# An antibody Fv against a bacterial lysozyme inhibitor domain

The target was a protein from Alphaproteobacteria containing a C-type lysozyme inhibitor domain. Its site lay mostly on β-strands, mixing hydrophobic side chains (valine and isoleucine) with arginines and acidic residues, and took in a few glycine-bearing loops. Every structure and effect on binding described here is a computed estimate, and none was measured.

Target sequence: MSGFAAVALMLGLGLPAAANAEGARIVFDCTGADGTITRFVVAPVETDATGKGPIRVIFSGKTYDGVAASNRGPFQFGTEAEHFALLIEGEADGGGLKAQLHHATATASTLTPFTCETDI

Starting Fv: VH: QVQLKESGPGLVAPSQSLSITCTVSGFSLTDYGVNWIRQPPGKGLEWLGMIWHDGDTAYNSALKSRLSITKDNSKSQVFLKMNSLQTDDTARYYCARGLIKRSPLGDFAYWGQGTLVTVSA VL: DIQMTQTTSSLSASLGDRVTISCRASHDIELYLNWYQQKPDGTLKLLIYYAVFLLSGVPSRFSGSGSGTDYSLTISNLEQEDVATYFCQQDRKLPWTFGGGTKLEIK

Folding the sequences together gives this model.
């Protein structure tokens, strides 16, 4: 599946579109407690019909490899030294999705609550 | 289909006020914000301001003292008012909508055709 | 305010060429960069959002790249319909700001 996406892009050029052309990438625009917007883009690499499998996540100006448990997450991504999990907890009052970002390093672990909007 | 259309006065005298209406269809103003952008003839694009889905506003600080953006959700209309017009306010004025419902980000996936406003004595 | 600079204001190329248009931000914009095409009739279209993502319906010969303060739009296999002015725009921090535009012509 990941090779399929890469081959399509190599032949077609100009489109990071294997994620776009072959299934919807998921855009989350997440609002924190201070009103700041954080964008997560979840691009499937090789996921099944429920959205489970390898993903790529673009967040905070960086691209991370990761894995999704489903189209509704959890989405786990990062490196060995710095791990993130975007957890979708349900629907918020007034629309949108309740979510948390778990951020873990060797010495620290935090949960940041968000209300997220998505294009799906 | 998502559509936005600007309607404005065409010609306005200096020192007067500009009023432009953006009429939208295919989406609700309670779901998406609307942005205003202008382009003087032969020049680049300048963001003027926006009104969010919830009615909150933001303005380009260079123009903030002269701008007012309001809306009527039930009529699917957004209104731009600009006071104290000068000749360098001559431009094509556009309204635009972002990509994601309720997101304030400026990835303007849908644009109106723009309306030309000429400020001339 | 974040300043957006497109140093090349006009660019001339041949059909079939690969063309790269550059955009620089005064501050790190963390991929919060969009590319627009403006046709000669004034019509505006979003091509690329979040630096690298092609909007649905945009031809695959368009691609975006970059990070930090430096970004590029690439058009492969240039076609006559690509005659337009191209603007970059940041949406990292209000006010949203645009580059000065790059006018692309076929020679």
């Amino acid at each position: 599946m990941s090779g399929f996406a890469a081959v399509a892009l190599m032949l077609g050029l100009g489109l990071p579109a294997a994620a776009n052309a072959e299934g919807a990438r998921i855009v989350f625009d997440c609002t924190g407690a201070d009103g700041t917007i954080t964008r997560f883009v979840v691009a499937p690499v090789e996921t099944d019909a429920t959205g489970k499998g390898p993903i790529r996540v673009i967040f905070s100006g960086k691209t991370y490899d990761g894995v999704a448990a489903s189209n509704r997450g959890p989405f786990q991504f990062g490196t060995e030294a710095e791990h993130f999990a975007l957890l979708i907890e349900g629907e918020a009052d007034g629309g949108g999705l309740k979510a948390q970002l778990h951020h873990a390093t060797a010495t620290a672990s935090t949960l940041t609550p968000f209300t997220c909007e998505t294009d799906i | 289909q998502v559509q936005l259309k600007e309607s404005g006065p065409g010609l306005v005298a200096p020192s007067q006020s500009l009023s432009i209406t953006c009429t939208v269809s295919g989406f609700s103003l309670t779901d998406y914000g609307v942005n205003w952008i202008r382009q003087p003839p032969g020049k680049g694009l300048e963001w003027l301001g926006m009104i969010w889905h919830d009615g909150d506003t933001a303005y380009n600080s260079a123009l903030k003292s002269r701008l007012s953006i309001t809306k009527d959700n039930s009529k699917s209309q957004v209104f731009l008012k600009m006071n104290s017009l000068q000749t360098d306010d001559t431009a094509r004025y556009y309204c635009a909508r972002g990509l994601i419902k309720r997101s304030p980000l400026g990835d303007f996936a849908y644009w109106g055709q723009g309306t030309l406003v000429t400020v001339s004595a | 305010d974040i300043q957006m600079t497109q140093t090349t204001s006009s660019l001339s190329a041949s059909l079939g060429d690969r063309v790269t248009i550059s955009c620089r931000a005064s501050h790190d914009i963390e991929l919060y960069l969009n590319w627009y095409q403006q046709k000669p009739d004034g019509t505006l279209k979003l091509l690329i959002y979040y630096a690298v993502f092609l909007l649905s319906g945009v031809p695959s010969r368009f691609s975006g790249s970059g990070s930090g303060t430096d970004y590029s739009l690439t058009i492969s296999n240039l076609e006559q319909e690509d005659v337009a002015t191209y603007f970059c725009q940041q949406d990292r921090k209000l006010p949203w700001t645009f580059g000065g535009g790059t006018k692309l012509e076929i020679k």

Numbering runs sequentially along each chain rather than following an antibody scheme. In the starting model, heavy CDR3 reached from target I37 across V27 and D29 to E117, T118 and D119. The light chain faced target R25, R39, V41 and I58, chiefly through aromatic side chains. Each variant was built on the incumbent, the best design up to that point, and compared with it.

## The light chain around target R25 and R39

Given light Y32→W, F53→Q and L54→Y, the Fv was predicted to bind far worse. Light Y32 had lain against target R39 and hydrogen-bonded to its backbone, light F53 had covered target R25, V41 and I58, and light L54 had only grazed R25. The variant could not be placed with confidence. Tryptophan lacks the tyrosine hydroxyl and glutamine offers little hydrophobic surface, but with the substitutions made together, none could be singled out. The starting design remained the incumbent.

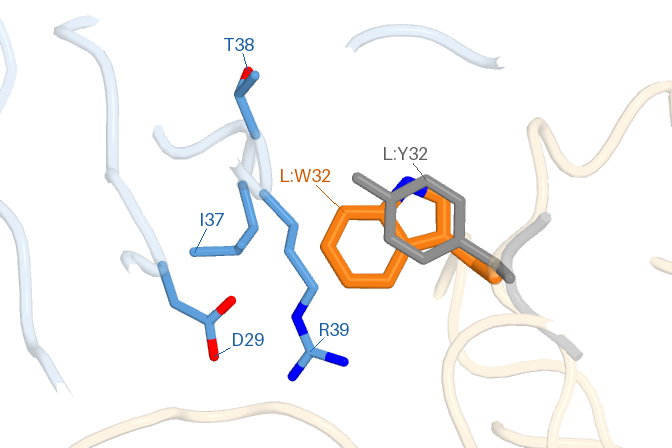
Light Y32→W near target D29, I37, T38 and R39, with the old side chain gray, the new one orange and the target's residues blue. In every panel, a dashed line is a polar contact in that particular model; the description keeps to bonds found in a majority of the models.

The light Y49→W variant's predicted affinity rose above the incumbent's. At this framework position beside CDR2, tyrosine had hydrogen-bonded to target R25, whereas tryptophan rested against R25, V27 and R39. A broad indole suits a valine flanked by arginines, since it can cover hydrophobic surface and stack with guanidinium groups, and that probably outweighed the lost bond. The pose also shifted: light E30 came against target S60, while heavy I100 drew back from target E117 and T118. Light W49 was carried forward.

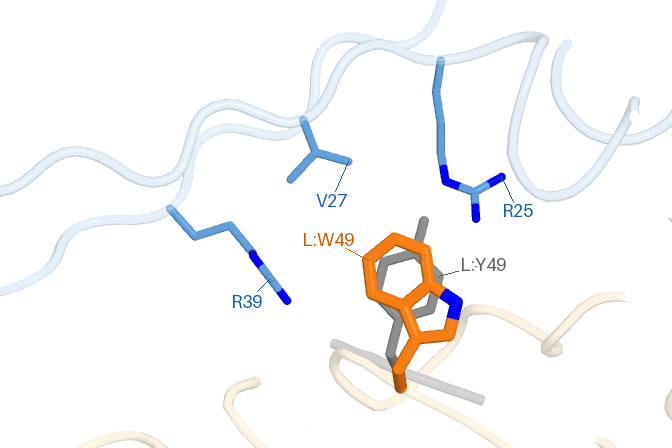
Light Y49→W beside target R25, V27 and R39.

Against the new incumbent, light E30→T, Y50→L and F53→Y were predicted to make a far poorer binder. Light E30 had met target S60, while the rings of light Y50 and F53 shared target V41 and I58, with Y50 also on R39 and F53 on R25. No reliable pose emerged. Losing the ring at 50 or adding a hydroxyl at 53 could each have disturbed this hydrophobic patch, though the shorter residue at 30 could not be excluded. None was kept.

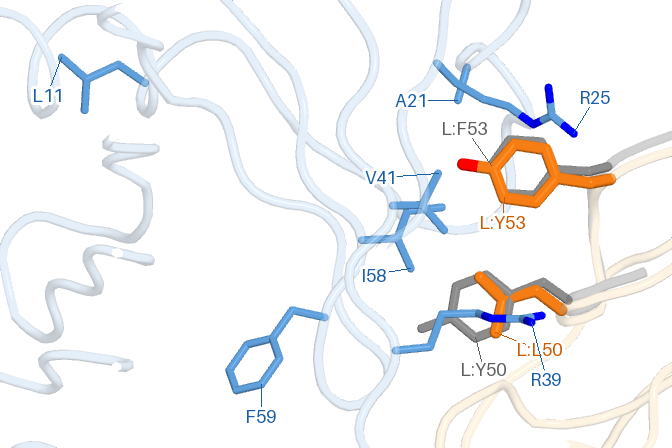
Light F53→Y and Y50→L, with target residues including R25, R39, V41 and I58.

## Heavy CDR3 along target D29 and I37

When heavy I100→G, S103→T and L105→G went in, computed affinity fell sharply. Heavy I100 had by then only skimmed the surface around target V27 and D119, but heavy S103 had hydrogen-bonded to target D29 and heavy L105 had leaned on target I37. The variant's position on the target was uncertain. Glycines remove side-chain contact and loosen a loop, and threonine adds a branch next to the bonding hydroxyl, so several explanations were open. The incumbent stood.

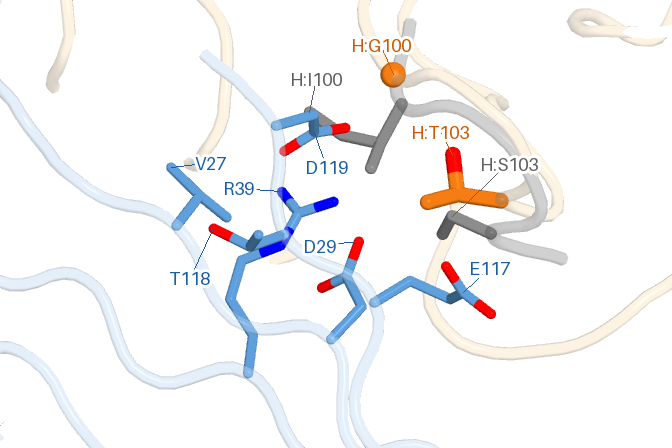
Heavy S103→T and I100→G, with target V27, D29, R39, E117, T118 and D119.

With heavy S103→N and light L55→H, the Fv was expected to bind much more weakly, and the model found no convincing arrangement. Light L55 had made no steady target contact, whereas heavy S103 sat directly against target D29. Asparagine can also donate a hydrogen bond, but it needs more room and a different geometry. That made it the more obvious suspect, although an indirect effect of the histidine remained possible. Both were dropped.

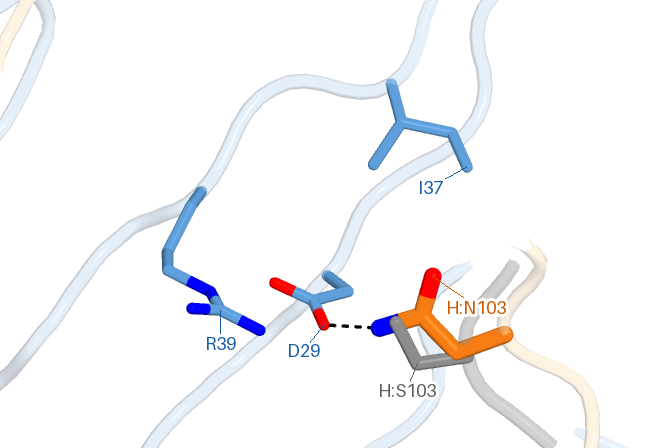
Heavy S103→N near target D29, I37 and R39.

The heavy L105→R variant's predicted affinity sank far below the incumbent's. Leucine had made a simple hydrophobic contact with target I37, and with arginine there was no dependable pose. This substitution came alone, so the loss belonged to this position. A long, charged side chain was presumably a poor partner for isoleucine, and nearby target R39 may have repelled it. Heavy L105 stayed.

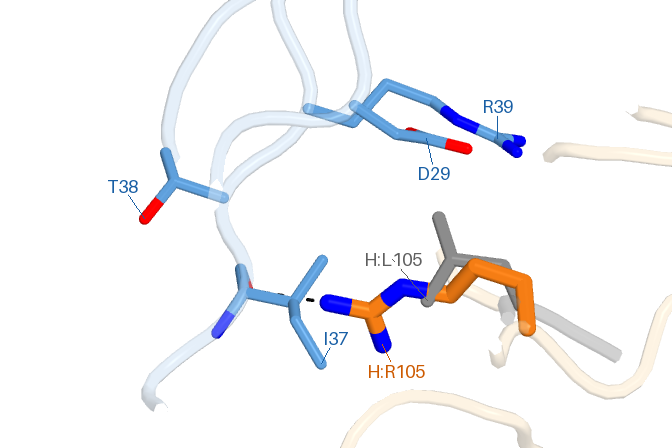
Heavy L105→R beside target D29, I37, T38 and R39.

## Light CDR2 and the adjoining framework

Relative to the incumbent, light Y50→R with F53→L was predicted to leave a much poorer binder. The original rings had together covered target V41 and I58, each with a target arginine alongside, and without them the complex was not confidently modelled. Arginine at 50 would put a positive charge beside target R39, and leucine at 53 would keep hydrophobicity but lose the flat face. Their effects could not be separated, and neither was retained.

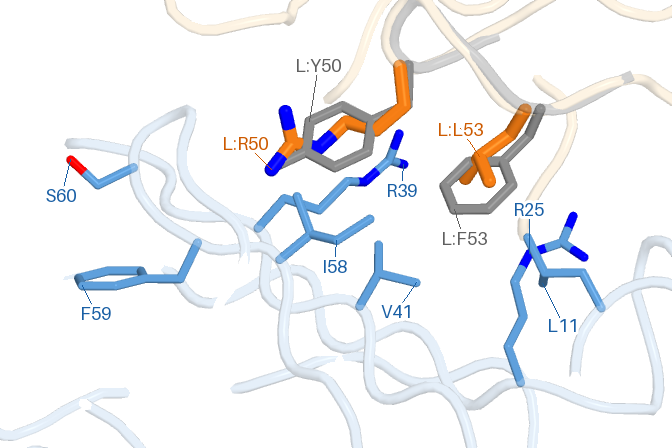
Light Y50→R and F53→L laid onto the earlier design's pose, with target residues including R25, R39, V41 and I58.

When light F53→T was introduced alone, predicted affinity dropped steeply. Phenylalanine had spanned target R25, V41 and I58, while the threonine variant had no trustworthy placement. A short, partly polar side chain probably could neither cover the hydrophobic pair nor lie along the arginine. Changing this position was therefore enough by itself to upset the modelled complex, and light F53 remained.

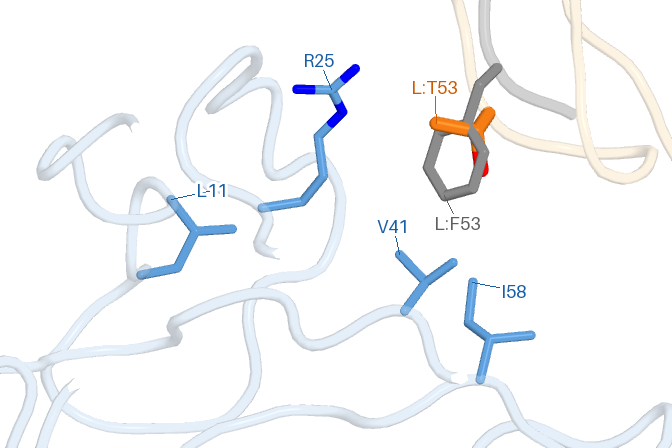
Light F53→T with target L11, R25, V41 and I58.

Given light W49→M, the Fv was predicted to bind worse. Methionine kept the contact with target V27 but lost those that tryptophan had made with R25 and R39. Elsewhere, heavy I100 regained target E117 and light E30 left target S60. Hydrophobicity evidently sufficed for the valine, while engaging both arginines seemed to need the wide ring. The incumbent kept light W49.

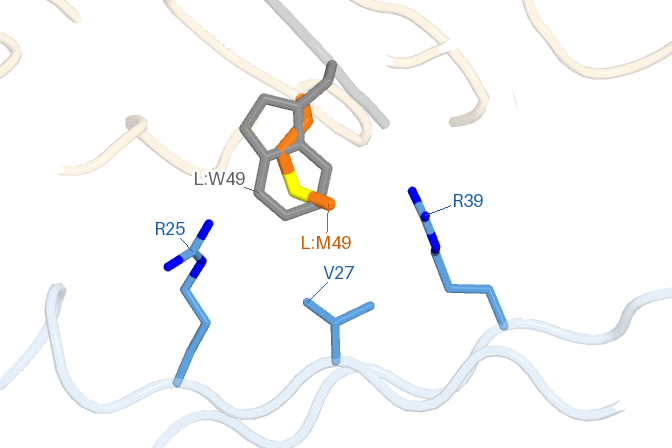
Light W49→M beside target R25, V27 and R39.

## Heavy CDR3 around target E117, with light CDR2

The affinity of the variant with heavy I100→M and light V52→T was predicted to rise above the incumbent's. Where isoleucine had made only glancing contacts, methionine settled against target V27, D29, T118 and D119. Its longer, unbranched chain may have reached a surface that isoleucine fitted loosely in this pose. Light 52 had no steady target contact before or after, so the contacts pointed to methionine, though no variant isolated it. Both substitutions were carried forward.

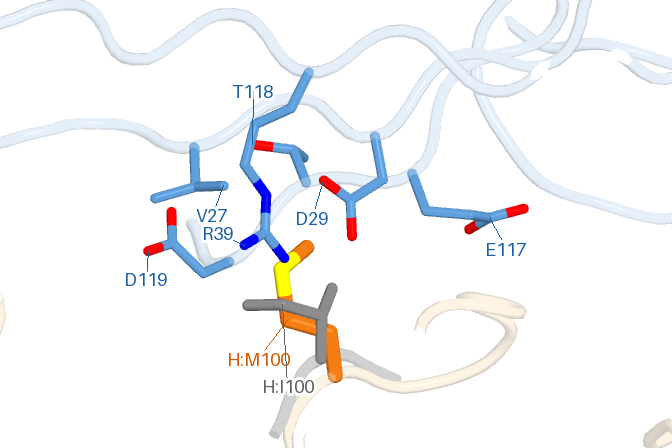
Heavy I100→M among target V27, D29, R39, E117, T118 and D119.

Compared with that incumbent, heavy R102→Y and light F53→K were predicted to yield a far poorer binder. Heavy R102 had formed a salt bridge with target E117, and light F53 now lay against target R25 and V41. No credible pose was obtained. Tyrosine could not replace the charge pairing, and lysine would bring a like charge to R25, so either might have been responsible. The incumbent was unchanged.

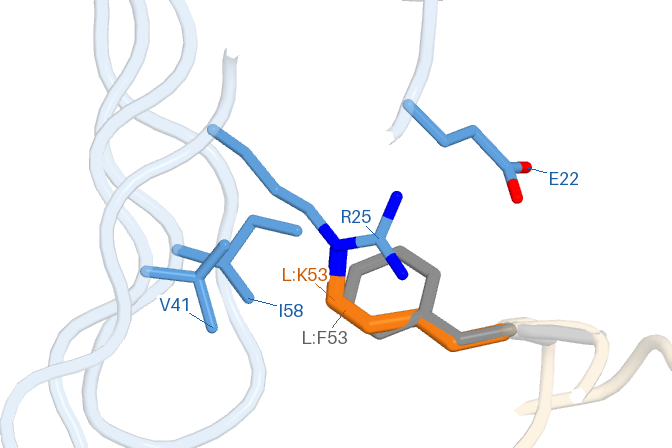
Light F53→K laid onto the earlier design's pose, with target E22, R25, V41 and I58.

When heavy R102→I, heavy L105→V and light F53→V were combined, expected affinity fell a long way, and the binding mode was left unresolved. Isoleucine removed the charge facing target E117, while the valines shortened the side chains that had reached target I37 and V41. All the replacements were hydrophobic, which suggested that this character could not make up for lost charge, reach or shape. Their individual shares were unknown, and all were discarded.

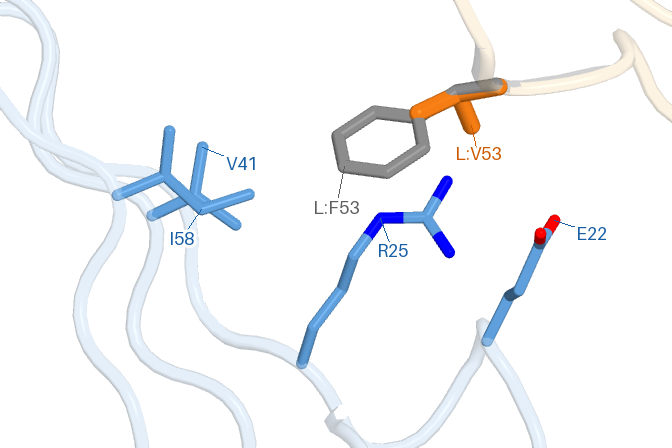
Light F53→V laid onto the earlier design's pose, with target E22, R25, V41 and I58.

With heavy A58→R, K101→R and D107→T, the Fv was predicted to bind better. Heavy K101 had only brushed target E117, but arginine formed a salt bridge with it, plausibly helped by its longer reach and forked head. Heavy T107 gave up the aspartate's salt bridge to target R39 and kept just a faint contact. Heavy 58, in CDR2, made no steady target contact either way. The new bridge was an appealing explanation, but the gain belonged to the set, which became the incumbent.

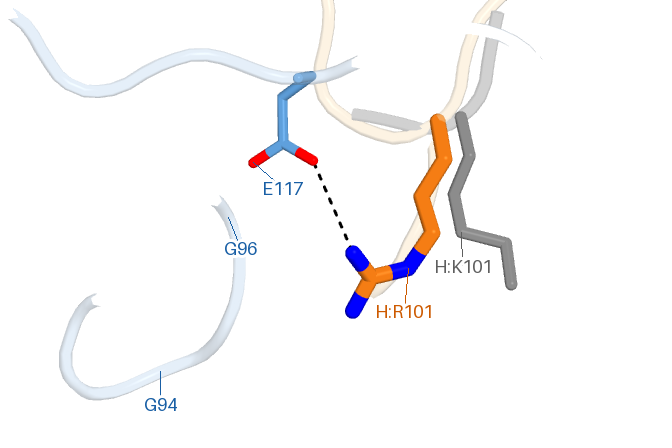
Heavy K101→R near target G94, G96 and E117.

## Light CDR2 and CDR1 over target V41 and R39

The light F53→G variant's computed affinity sank well below the incumbent's, by a large margin. Glycine left no side chain to meet target R25 and V41, and the Fv could no longer be positioned reliably. Added backbone flexibility may have contributed, but the similar result with threonine made loss of the ring the simpler inference. Light F53 was retained.

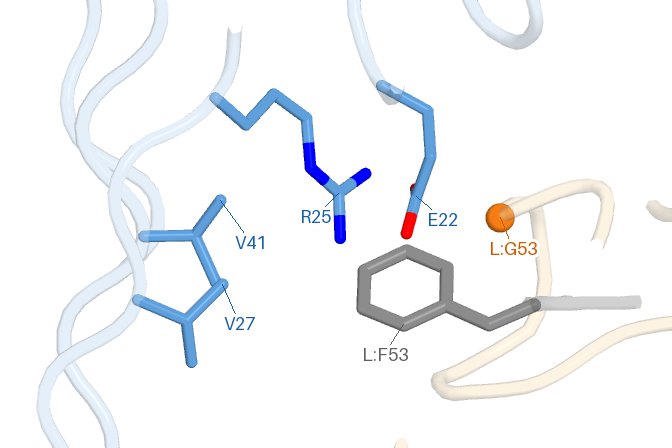
Light F53→G with target E22, R25, V27 and V41.

Against the incumbent, light Y32→N was predicted to leave a far poorer binder. Tyrosine had both lain along target R39 and hydrogen-bonded to its backbone, whereas asparagine scarcely reached that residue. Its amide could form hydrogen bonds in principle, but it apparently lacked the length and aromatic surface for this position. Light Y32 stayed.

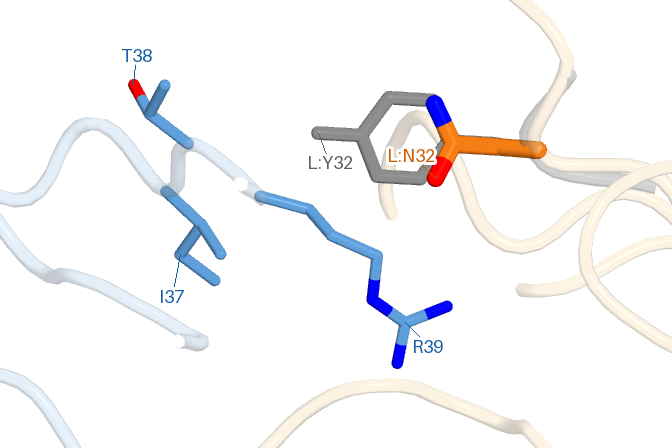
Light Y32→N near target I37, T38 and R39.

## The assembled complex

The best design overall carried heavy A58→R, I100→M, K101→R and D107→T, with light Y49→W and V52→T. It was predicted to bind far better than the starting Fv, although its modelled interface was only moderately confident.

Final Fv: VH: QVQLKESGPGLVAPSQSLSITCTVSGFSLTDYGVNWIRQPPGKGLEWLGMIWHDGDTRYNSALKSRLSITKDNSKSQVFLKMNSLQTDDTARYYCARGLMRRSPLGTFAYWGQGTLVTVSA VL: DIQMTQTTSSLSASLGDRVTISCRASHDIELYLNWYQQKPDGTLKLLIWYATFLLSGVPSRFSGSGSGTDYSLTISNLEQEDVATYFCQQDRKLPWTFGGGTKLEIK

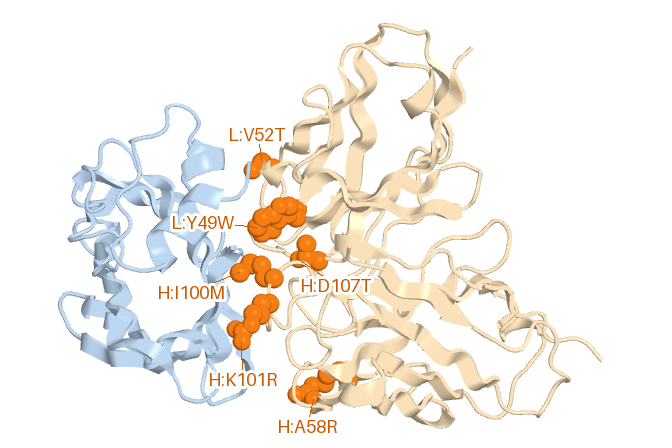
The whole final complex, with the target pale blue, the Fv pale orange and the side chains that differ from the start as orange spheres.

## What this target wants

The predictions favored light-chain aromatics over the target's arginines and neighbouring hydrophobic residues: W49 on target V27 and R39, F53 on R25 and V41, and Y32 along R39 with a bond to its backbone. Single substitutions supported each of these. Light Y50 covered target R39, V41 and I58, but was only ever changed in company.

In heavy CDR3, they favored hydrophobic L105 beside P104 on target I37. With less direct evidence, they also favored a small hydroxyl at 103 for target D29, flexible methionine at 100, and arginines at 101 and 102 facing target E117. In the final model, heavy R101 held that salt bridge, while heavy R102 lay against E117 and hydrogen-bonded to the backbone of target G94.

The clearest things to avoid were small or polar replacements for light Y32 and F53, a ringless side chain such as methionine at light 49, and arginine at heavy 105. Polar contacts were not all indispensable, since the bond from light Y49 and the bridge from heavy D107 were each surrendered in a variant predicted to bind better.